# Editing a minibinder against CheW

The surface this binder covers is a patch of strands and flanking loops on CheW, the purine-binding chemotaxis protein from a candidate division NC10 bacterium. Aliphatic side chains and prolines make up much of it, with a few charged residues among them. The binder is a helical miniprotein of 69 residues.

Target sequence: MLRAGALGARAKAAPEPEQIRLLAVRVGDRLFGLDIHEVKEVIPYRRSVPTPRPPHYIEGIVEHKGRLLPVLSLRGRLGLPEPGPGAQPVLLHVAWEGVSLGITVDDAARVLGVRADEMLPAPPQVFGLRAEYIRGVARLDGRPVVWLATSRLLASAEPIELGE

Starting binder: QYSSFFAIFYPNLSPEKRIQMDELWNYIERKVLNDDGDDGDESPEEIDEKLRRVLASPKVQKGYDDIYQ

Computed backbone of the complex, before any changes:
């Protein structure tokens, strides 16, 4: 057991279910979770440059560390209404299976650890999302946090259909 | 190569059109970031303006038109 700067003689040892580490983000009044391993960093927000003929959920392009990144609006991808004036979006650098992009959310709250056995299975739908976009549901301060299936969001550019 | 870009922007493109989109964005990235070059210290605003100019150029406009024919 390697110590990483913590005084801990405490780790013990009953077999525990693995923790699932999620970044809780907010879009509107809803909380979503992104696997922390897919979130590489927070990029200082700046307005993206629009592209020709974009899908409605693509805000544009930003330069980051010598590369151009497409910027996806999570709000737009989920089909949620535009935010009000004074929104302070957060821009996340997300990478999944060799795909790299920016994702904007309304706020990034914190990282939470959820025991795998405490993660609720995806119901038929929640927040209007069908179960295929949901890996599970966790709780943060009594609020549901919907763990998004990043592969389904990125692999399909069709608008997510609500209310099926 | 810019595979993440076409997978996000243009999911319904045929494989041929995805290659065209990837090649187009490879060109765009070179023109904006590597076609210099005597100045690797461009401000974010200068990079954004160059990107707008390259996206509005006839070559990029025609590339998009060809993809969406």
């Amino acid at each position: 057991m390697l110590r990483a700067g913590a005084l801990g003689a405490r780790a013990k040892a009953a077999p525990e279910p693995e923790q699932i580490r999620l970044l809780a983000v907010r879009v509107g009044d809803r909380l979503f979770g992104l696997d922390i391993h897919e979130v590489k960093e927070v990029i200082p927000y700046r307005r993206s440059v629009p592209t020709p003929r974009p899908p409605h959920y693509i805000e544009g392009i930003v330069e980051h560390k010598g590369r151009l990144l497409p910027v996806l609006s999570l709000r737009g991808r989920l089909g949620l209404p535009e935010p009000g004036p004074g929104a302070q979006p957060v821009l996340l650098h997300v990478a999944w299976e060799g795909v790299s992009l920016g994702i904007t959310v309304d706020d990034a709250a914190r990282v939470l650890g959820v025991r795998a056995d405490e993660m609720l299975p995806a119901p038929p739908q929640v927040f209007g999302l069908r179960a295929e976009y949901i890996r599970g549901v966790a709780r943060l301060d009594g609020r549901p946090v919907v763990w998004l299936a990043t592969s389904r969001l990125l692999a399909s550019a069709e608008p997510i259909e609500l209310g099926e | 190569q810019y595979s993440s870009f076409f997978a996000i922007f243009y999911p319904n493109l045929s494989p041929e059109k995805r290659i065209q989109m990837d090649e187009l964005w490879n060109y765009i990235e070179r023109k904006v970031l590597n076609d210099d070059g005597d100045d690797g210290d461009e401000s974010p605003e200068e990079i954004d303006e160059k990107l707008r100019r390259v996206l509005a150029s006839p070559k990029v406009q025609k590339g998009y038109d060809d993809i969406y024919q």

Every structure and binding effect described here is computed, and none is measured. Each candidate is made by editing the baseline, the best binder so far, and is compared with it.

## 1. N12->E/R18->K

The predicted effect of N12->E/R18->K on binding to CheW is neutral. Binder position 12 lies in a loop and position 18 in helix 2, and neither holds a lasting contact before or after. The new side chains have no partner on the target, and the starting design remains the baseline.

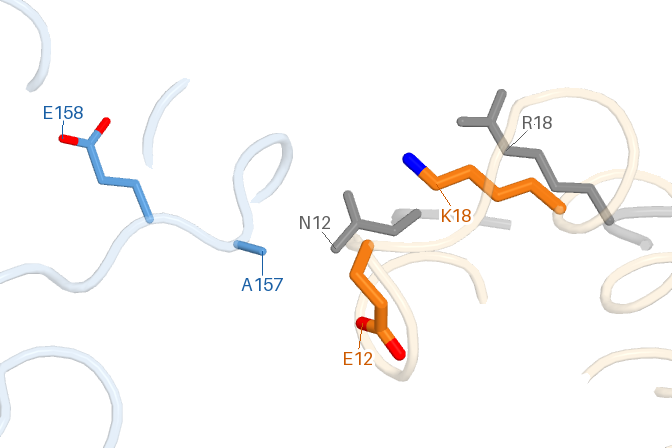
N12->E/R18->K, with old side chains in gray, new ones in orange, and target A157 and E158 in blue. The close-ups each come from a single predicted structure, whose polar contacts are dashed; the text follows the consensus of the predictions, so the two can differ.

## 2. A7->L/L55->H

Against the baseline, A7->L/L55->H loses heavily on predicted affinity. Binder position 7 stays off the target. In helix 3, L55 rests on target P52, and histidine reaches T51 too, while binder Y10 loses its hydrogen bond to the P52 backbone and binder Y64 leaves target R53. A polar ring probably suits this spot less well than leucine, though neither edit is tested alone.

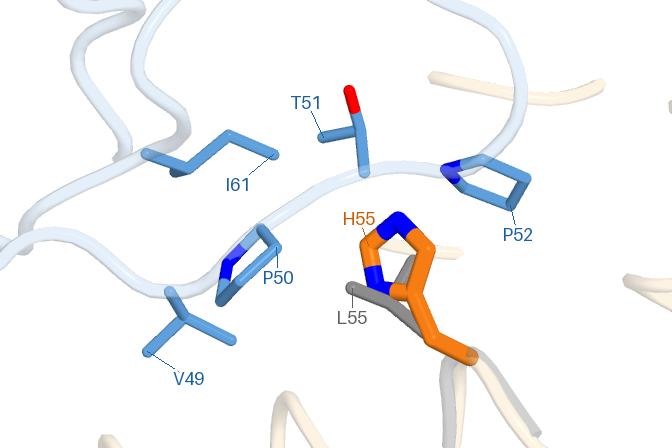
L55->H beside target V49, P50, T51, P52 and I61.

## 3. Y2->W/Y64->M

The Y2->W/Y64->M candidate shows essentially unchanged computed binding and is set aside. Near the binder's N terminus, tryptophan gives up tyrosine's hydrogen bond to the target L68 backbone but spreads over I61, L68 and P70. In helix 4, methionine keeps target P52 and meets R53 through a backbone hydrogen bond. Binder I8 also gains target Y57 and L72, so gains and losses may cancel.

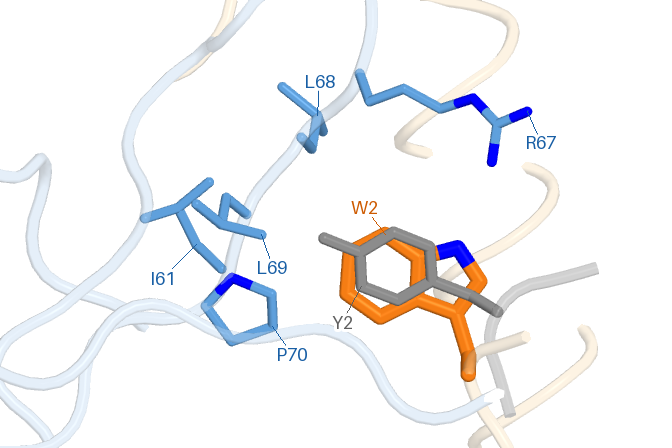
Y2->W beside target I61, R67, L68, L69 and P70.

## 4. Y10->L/L51->F

Candidate Y10->L/L51->F behaves as a weaker binder in the prediction. Binder loop residue Y10 hydrogen-bonds to the target P52 backbone and leans on P55, and leucine does neither. In helix 3, phenylalanine keeps leucine's target partners, V49 and I61, while binder Y64 loses target R53. Either the lost loop contacts or the added bulk could be responsible.

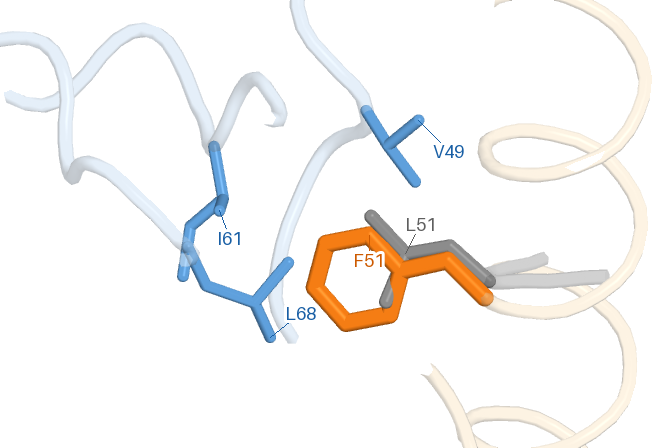
L51->F with target V49, I61 and L68.

## 5. L33->M/L51->A

If L33->M/L51->A is introduced, binding is expected to stay about the same, so the baseline stands. In binder helix 2, methionine keeps target L68 and trades R67 for E63 and G66. Alanine at binder position 51 only grazes target V49 and I61. Leucine's packing there seems dispensable, unless the methionine compensates.

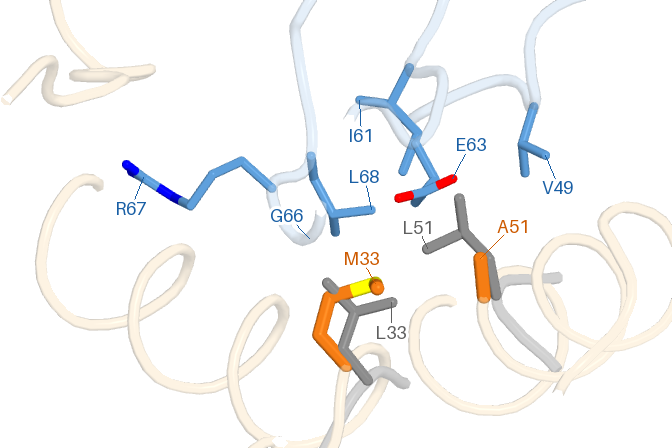
L33->M/L51->A with target V49, I61, E63, G66, R67 and L68.

## 6. Y2->F/E29->L

For binding to CheW, Y2->F/E29->L is predicted to be unfavorable. Without its hydroxyl, binder residue 2 loses its hydrogen bond and comes away from target L68. In helix 2, leucine still touches L68 but cannot reproduce glutamate's salt bridge to target R67 or its hydrogen bond to the L68 backbone. Binder L33 leaves R67 as well. Stripping polar contacts from this strand is a plausible cost, and both edits contribute to that stripping.

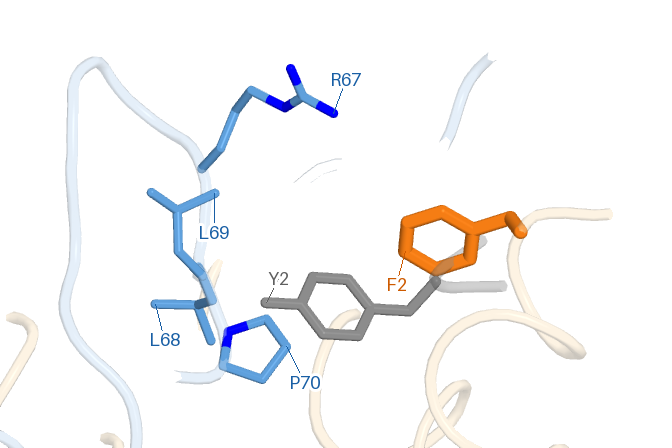
Y2->F beside target R67, L68, L69 and P70.

## 7. I8->M/R52->W

Compared with the baseline, I8->M/R52->W loses on computed affinity. In binder helix 1, I8 sits against target V99 and L154, whereas methionine merely brushes L154. Tryptophan in helix 3 keeps arginine's contact with target V49 and adds P50. The visible loss is at position 8, suggesting that branched isoleucine fits this hydrophobic spot better than a flexible chain.

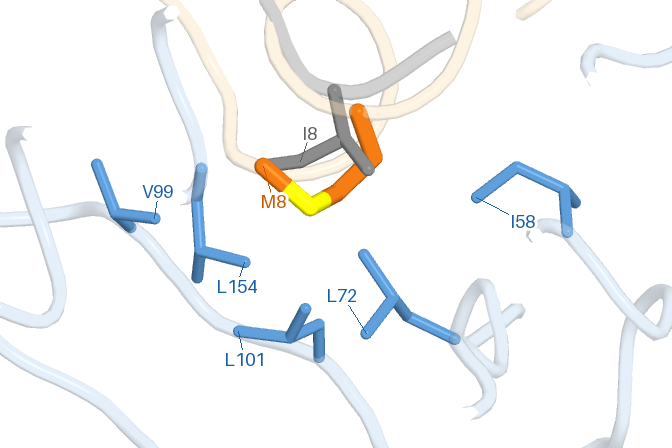
I8->M among target I58, L72, V99, L101 and L154.

## 8. Q1->E/L33->K

The Q1->E/L33->K candidate shows about the same predicted binding and is not kept. The binder's first residue stays clear of the target. In helix 2, lysine gives up leucine's packing on target R67 and L68 and puts a positive charge near R67. That looks costly, and the contacts do not explain why it is tolerated.

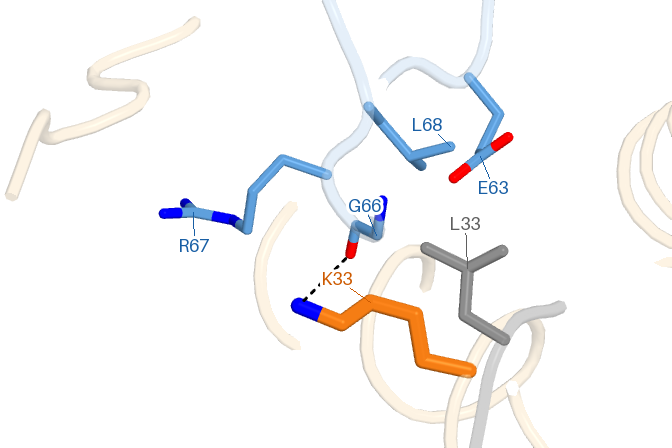
L33->K near target E63, G66, R67 and L68.

## 9. F9->D/D48->K

Candidate F9->D/D48->K behaves as a severely compromised binder in the model. F9 in binder helix 1 covers target I58 and P70, while aspartate only skims P55 and Y57. Lysine in helix 3 still meets target V49. The binder shifts, and its Y10, W25 and Y64 lose contacts with target P52, T51 and R53, respectively. The likeliest cause is a carboxylate, costly to take out of water, replacing a ring on a hydrophobic patch.

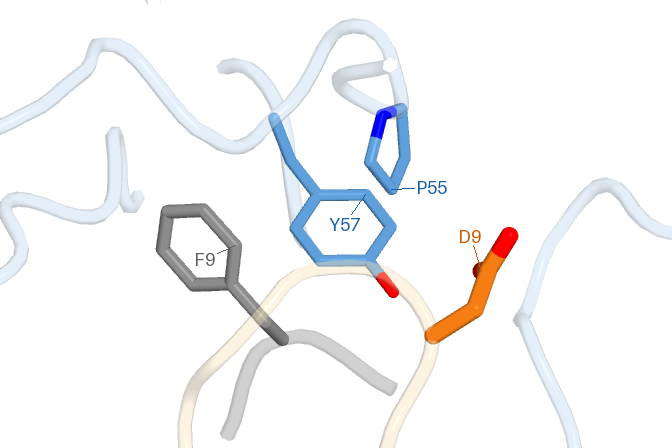
F9->D with target P55 and Y57, the old binder laid onto the new pose.

## 10. S4->H/L51->M

With S4->H/L51->M in the binder, modelled binding stays about level and the baseline is unchanged. In helix 1, serine scarcely reaches target S100, and histidine finds no lasting partner. Methionine at binder position 51 keeps target V49 and I61 and adds V62. As with alanine earlier, changing the amount of aliphatic packing here seems to matter little.

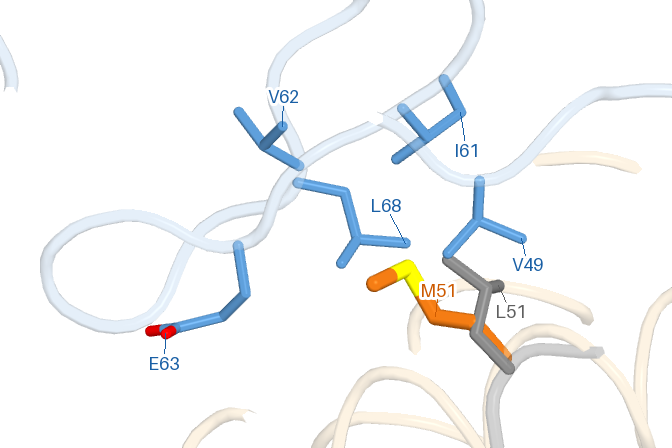
L51->M with target V49, I61, V62, E63 and L68.

## 11. S4->R/F9->L

The predicted effect of S4->R/F9->L is favorable, and this candidate becomes the baseline. Both edits lie in binder helix 1. Arginine makes no stable contact, while leucine keeps phenylalanine's hold on target I58 and P70. Next door, binder I8 gains target Y57, L72 and R77, so the smaller leucine may let the helix settle more closely. The gain comes even though binder Y10 loses its hydrogen bond to target P52 and binder Y64 leaves target R53, so those losses alone are a poor explanation for earlier setbacks.

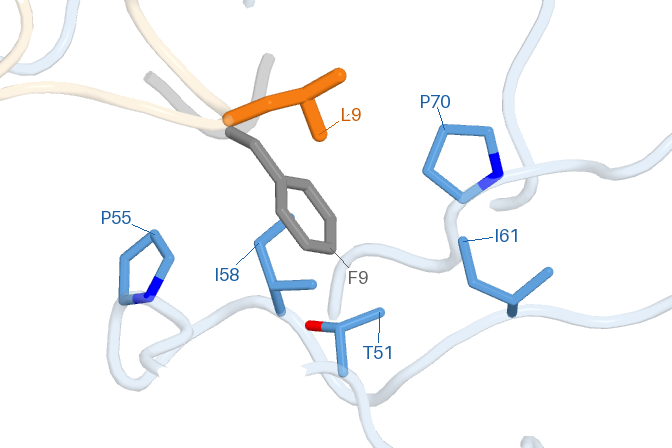
F9->L among target T51, P55, I58, I61 and P70.

## 12. P11->W/Y64->N

Against the new baseline, P11->W/Y64->N loses a great deal of predicted affinity. Binder loop residue P11 lies on target P55 and A157, but tryptophan goes to W96 and V99 instead. In helix 4, asparagine lets go of target P52. The pose moves, separating binder L9 from target I58 and costing binder I8 its backbone hydrogen bond to target Y57 and its contact with R77. A bulky ring in the loop may dislodge helix 1, though the helix 4 loss could matter too.

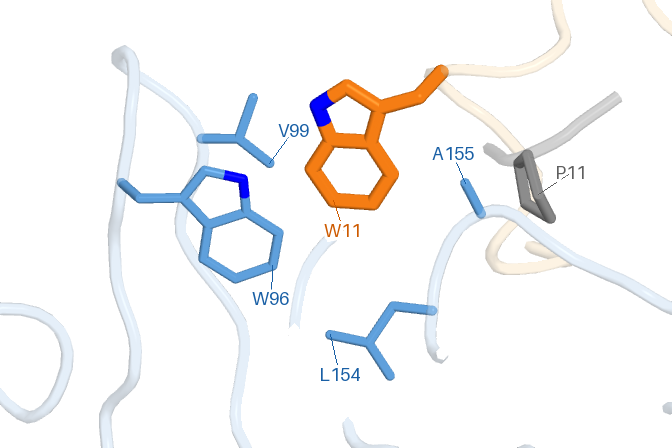
P11->W with target W96, V99, L154 and A155, the old binder laid onto the new pose.

## 13. E29->H/L33->M

The E29->H/L33->M candidate shows poorer computed binding. Binder E29 touches target L68 and hydrogen-bonds to its backbone, whereas histidine only brushes G66 and L68. The pose shifts, and binder I8 loses target Y57, L72 and R77. Methionine makes the same contacts as in candidate 5, where it is tolerated, so suspicion falls on the histidine.

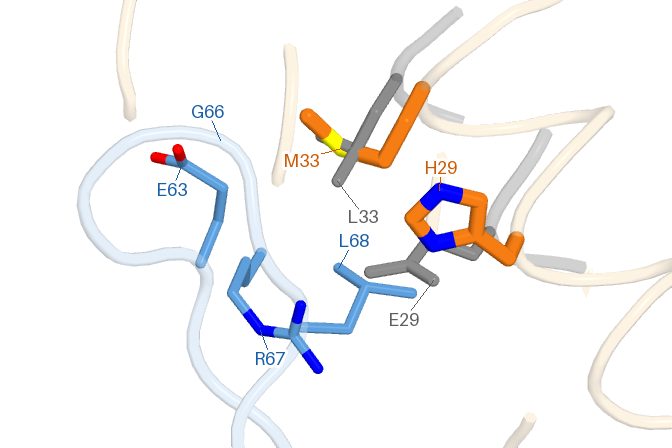
E29->H/L33->M beside target E63, G66, R67 and L68.

## 14. F5->N/D48->S

Candidate F5->N/D48->S behaves as an improved binder in the prediction and becomes the baseline. Going in, F5 in binder helix 1 lies against target W96, V99, L154 and A155. Asparagine instead sits on P70 and S100 and hydrogen-bonds to the S100 backbone. In helix 3, serine gives up aspartate's salt bridge to target R46 and hardly reaches V49.

The binder repositions: its F6 gains target L68, and its I8 exchanges target Y57 and R77 for I58 and P70. This reseating of helix 1 plausibly outweighs the lost salt bridge, although neither edit is isolated.

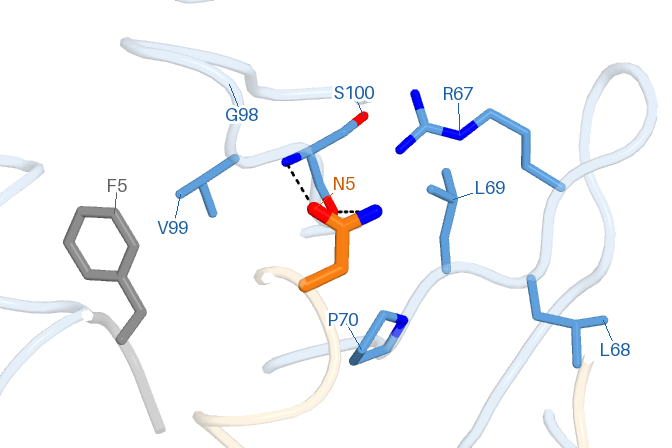
F5->N with target L68, P70, G98, V99 and S100, the old binder laid onto the new pose.

## 15. W25->F/E29->Q

If W25->F/E29->Q is introduced into helix 2, binding is predicted to weaken. Phenylalanine keeps target I61 but trades tryptophan's T51 contact for L68 and P70. Glutamine hydrogen-bonds to the target L68 backbone, where glutamate in this baseline only packs against the residue. The pose changes, and binder N5, F6 and I8 lose packing on target S100, L68 and I58, respectively. The new helix 2 contacts may come at the expense of helix 1.

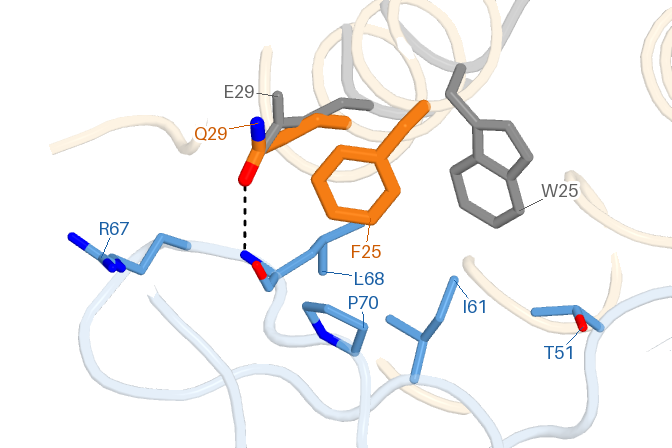
W25->F/E29->Q with target T51, I61, R67, L68 and P70.

## 16. N5->Y/P11->I

For binding to CheW, N5->Y/P11->I has no clear computed effect, and the baseline stays. Tyrosine turns to target W96 and V99, while its main chain hydrogen-bonds to the S100 backbone. In the binder loop, isoleucine leaves target P55 and lies along A155, S156 and A157. Binder D65 gains a salt bridge to target R53, perhaps offsetting the contacts that binder I8 and L9 lose with target L101 and I58.

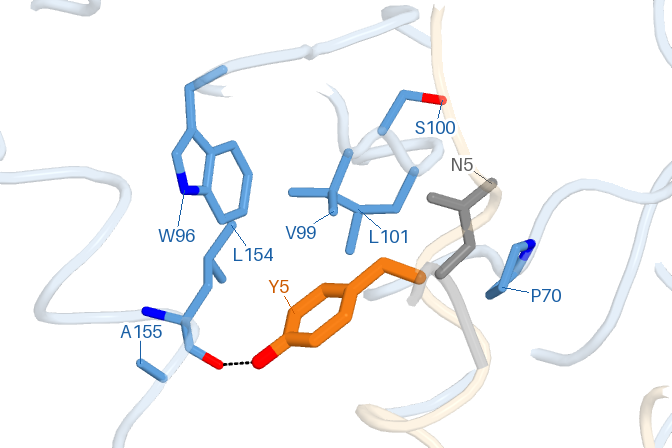
N5->Y among target P70, W96, V99, S100, L101, L154 and A155.

## 17. R4->S/Y10->F

Against the baseline, R4->S/Y10->F ties on predicted affinity and is not adopted. Binder R4 by now touches target V99 and hydrogen-bonds to the E97 backbone, and serine loses both. Binder position 10 has no lasting contact with either ring. Arginine thus looks dispensable, which hints that leucine drives the gain in candidate 11, though the pose has since changed.

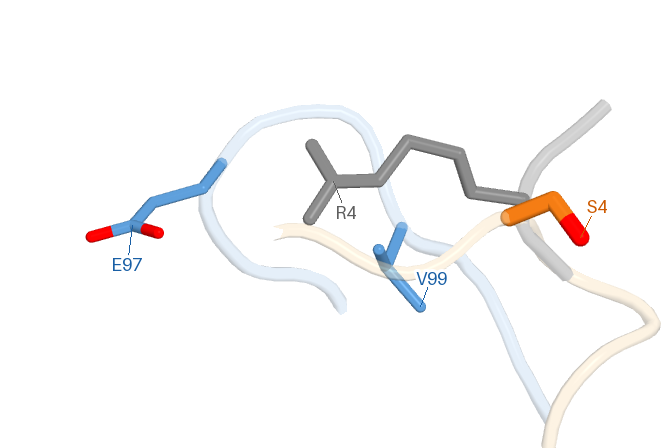
R4->S beside target E97 and V99.

## 18. F6->V/N12->E

The F6->V/N12->E candidate shows weaker modelled binding. F6 in binder helix 1 spans target I61, L68 and P70, but valine reaches only P70. Binder I8 also loses target I58 and P70, and binder N5 its packing on target S100. Loop position 12 makes only glancing contacts, and the same glutamate is tolerated in candidate 1, so the missing ring is the probable cause.

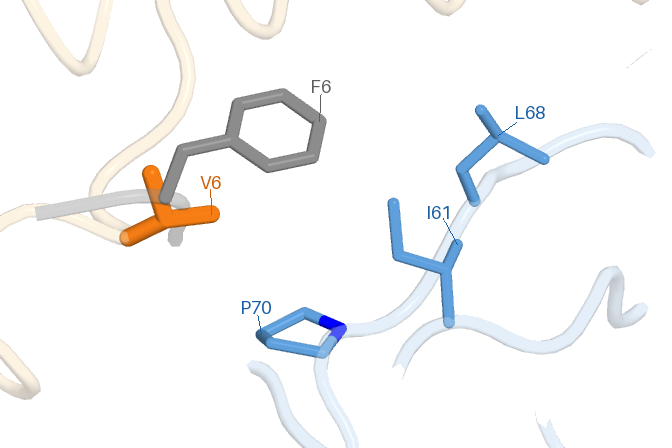
F6->V with target I61, L68 and P70.

## What CheW wants from a binder

The best design overall is candidate 14, which carries S4->R/F5->N/F9->L/D48->S. It is predicted to bind far better than the start, and its interface is modelled with confidence.

Final binder: QYSRNFAILYPNLSPEKRIQMDELWNYIERKVLNDDGDDGDESPEEISEKLRRVLASPKVQKGYDDIYQ

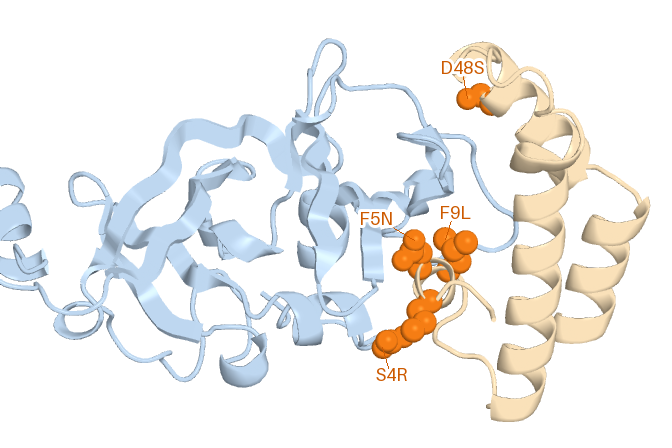
The whole final complex, with the target pale blue, the binder pale orange and the side chains that differ from the start as orange spheres.

The predictions favor a binder whose helix 1 sits closely on the hydrophobic patch around target I58, I61, L68 and P70. That appears to call for a large ring at binder position 6, isoleucine at 8 reaching toward target L72, L101 and L154, and a hydrophobic residue at 9, preferably leucine. Binder position 5 takes asparagine or tyrosine, each with a hydrogen bond to the target S100 backbone. In helix 2, the favored pair is W25, on target T51 and I61, and E29, on target L68. Every candidate replacing that glutamate is predicted to bind less well, even one that makes the backbone hydrogen bond.

Binder positions 4, 33 and 51 look more forgiving, although phenylalanine at 51 remains suspect. Since the edits come in pairs, each assignment is an inference. On that footing, the predictions argue against a negative charge at binder position 9, a small side chain at 6, methionine at 8, tryptophan at 11 and histidine at 55, and against gaining contacts elsewhere at the price of pulling helix 1 off its patch.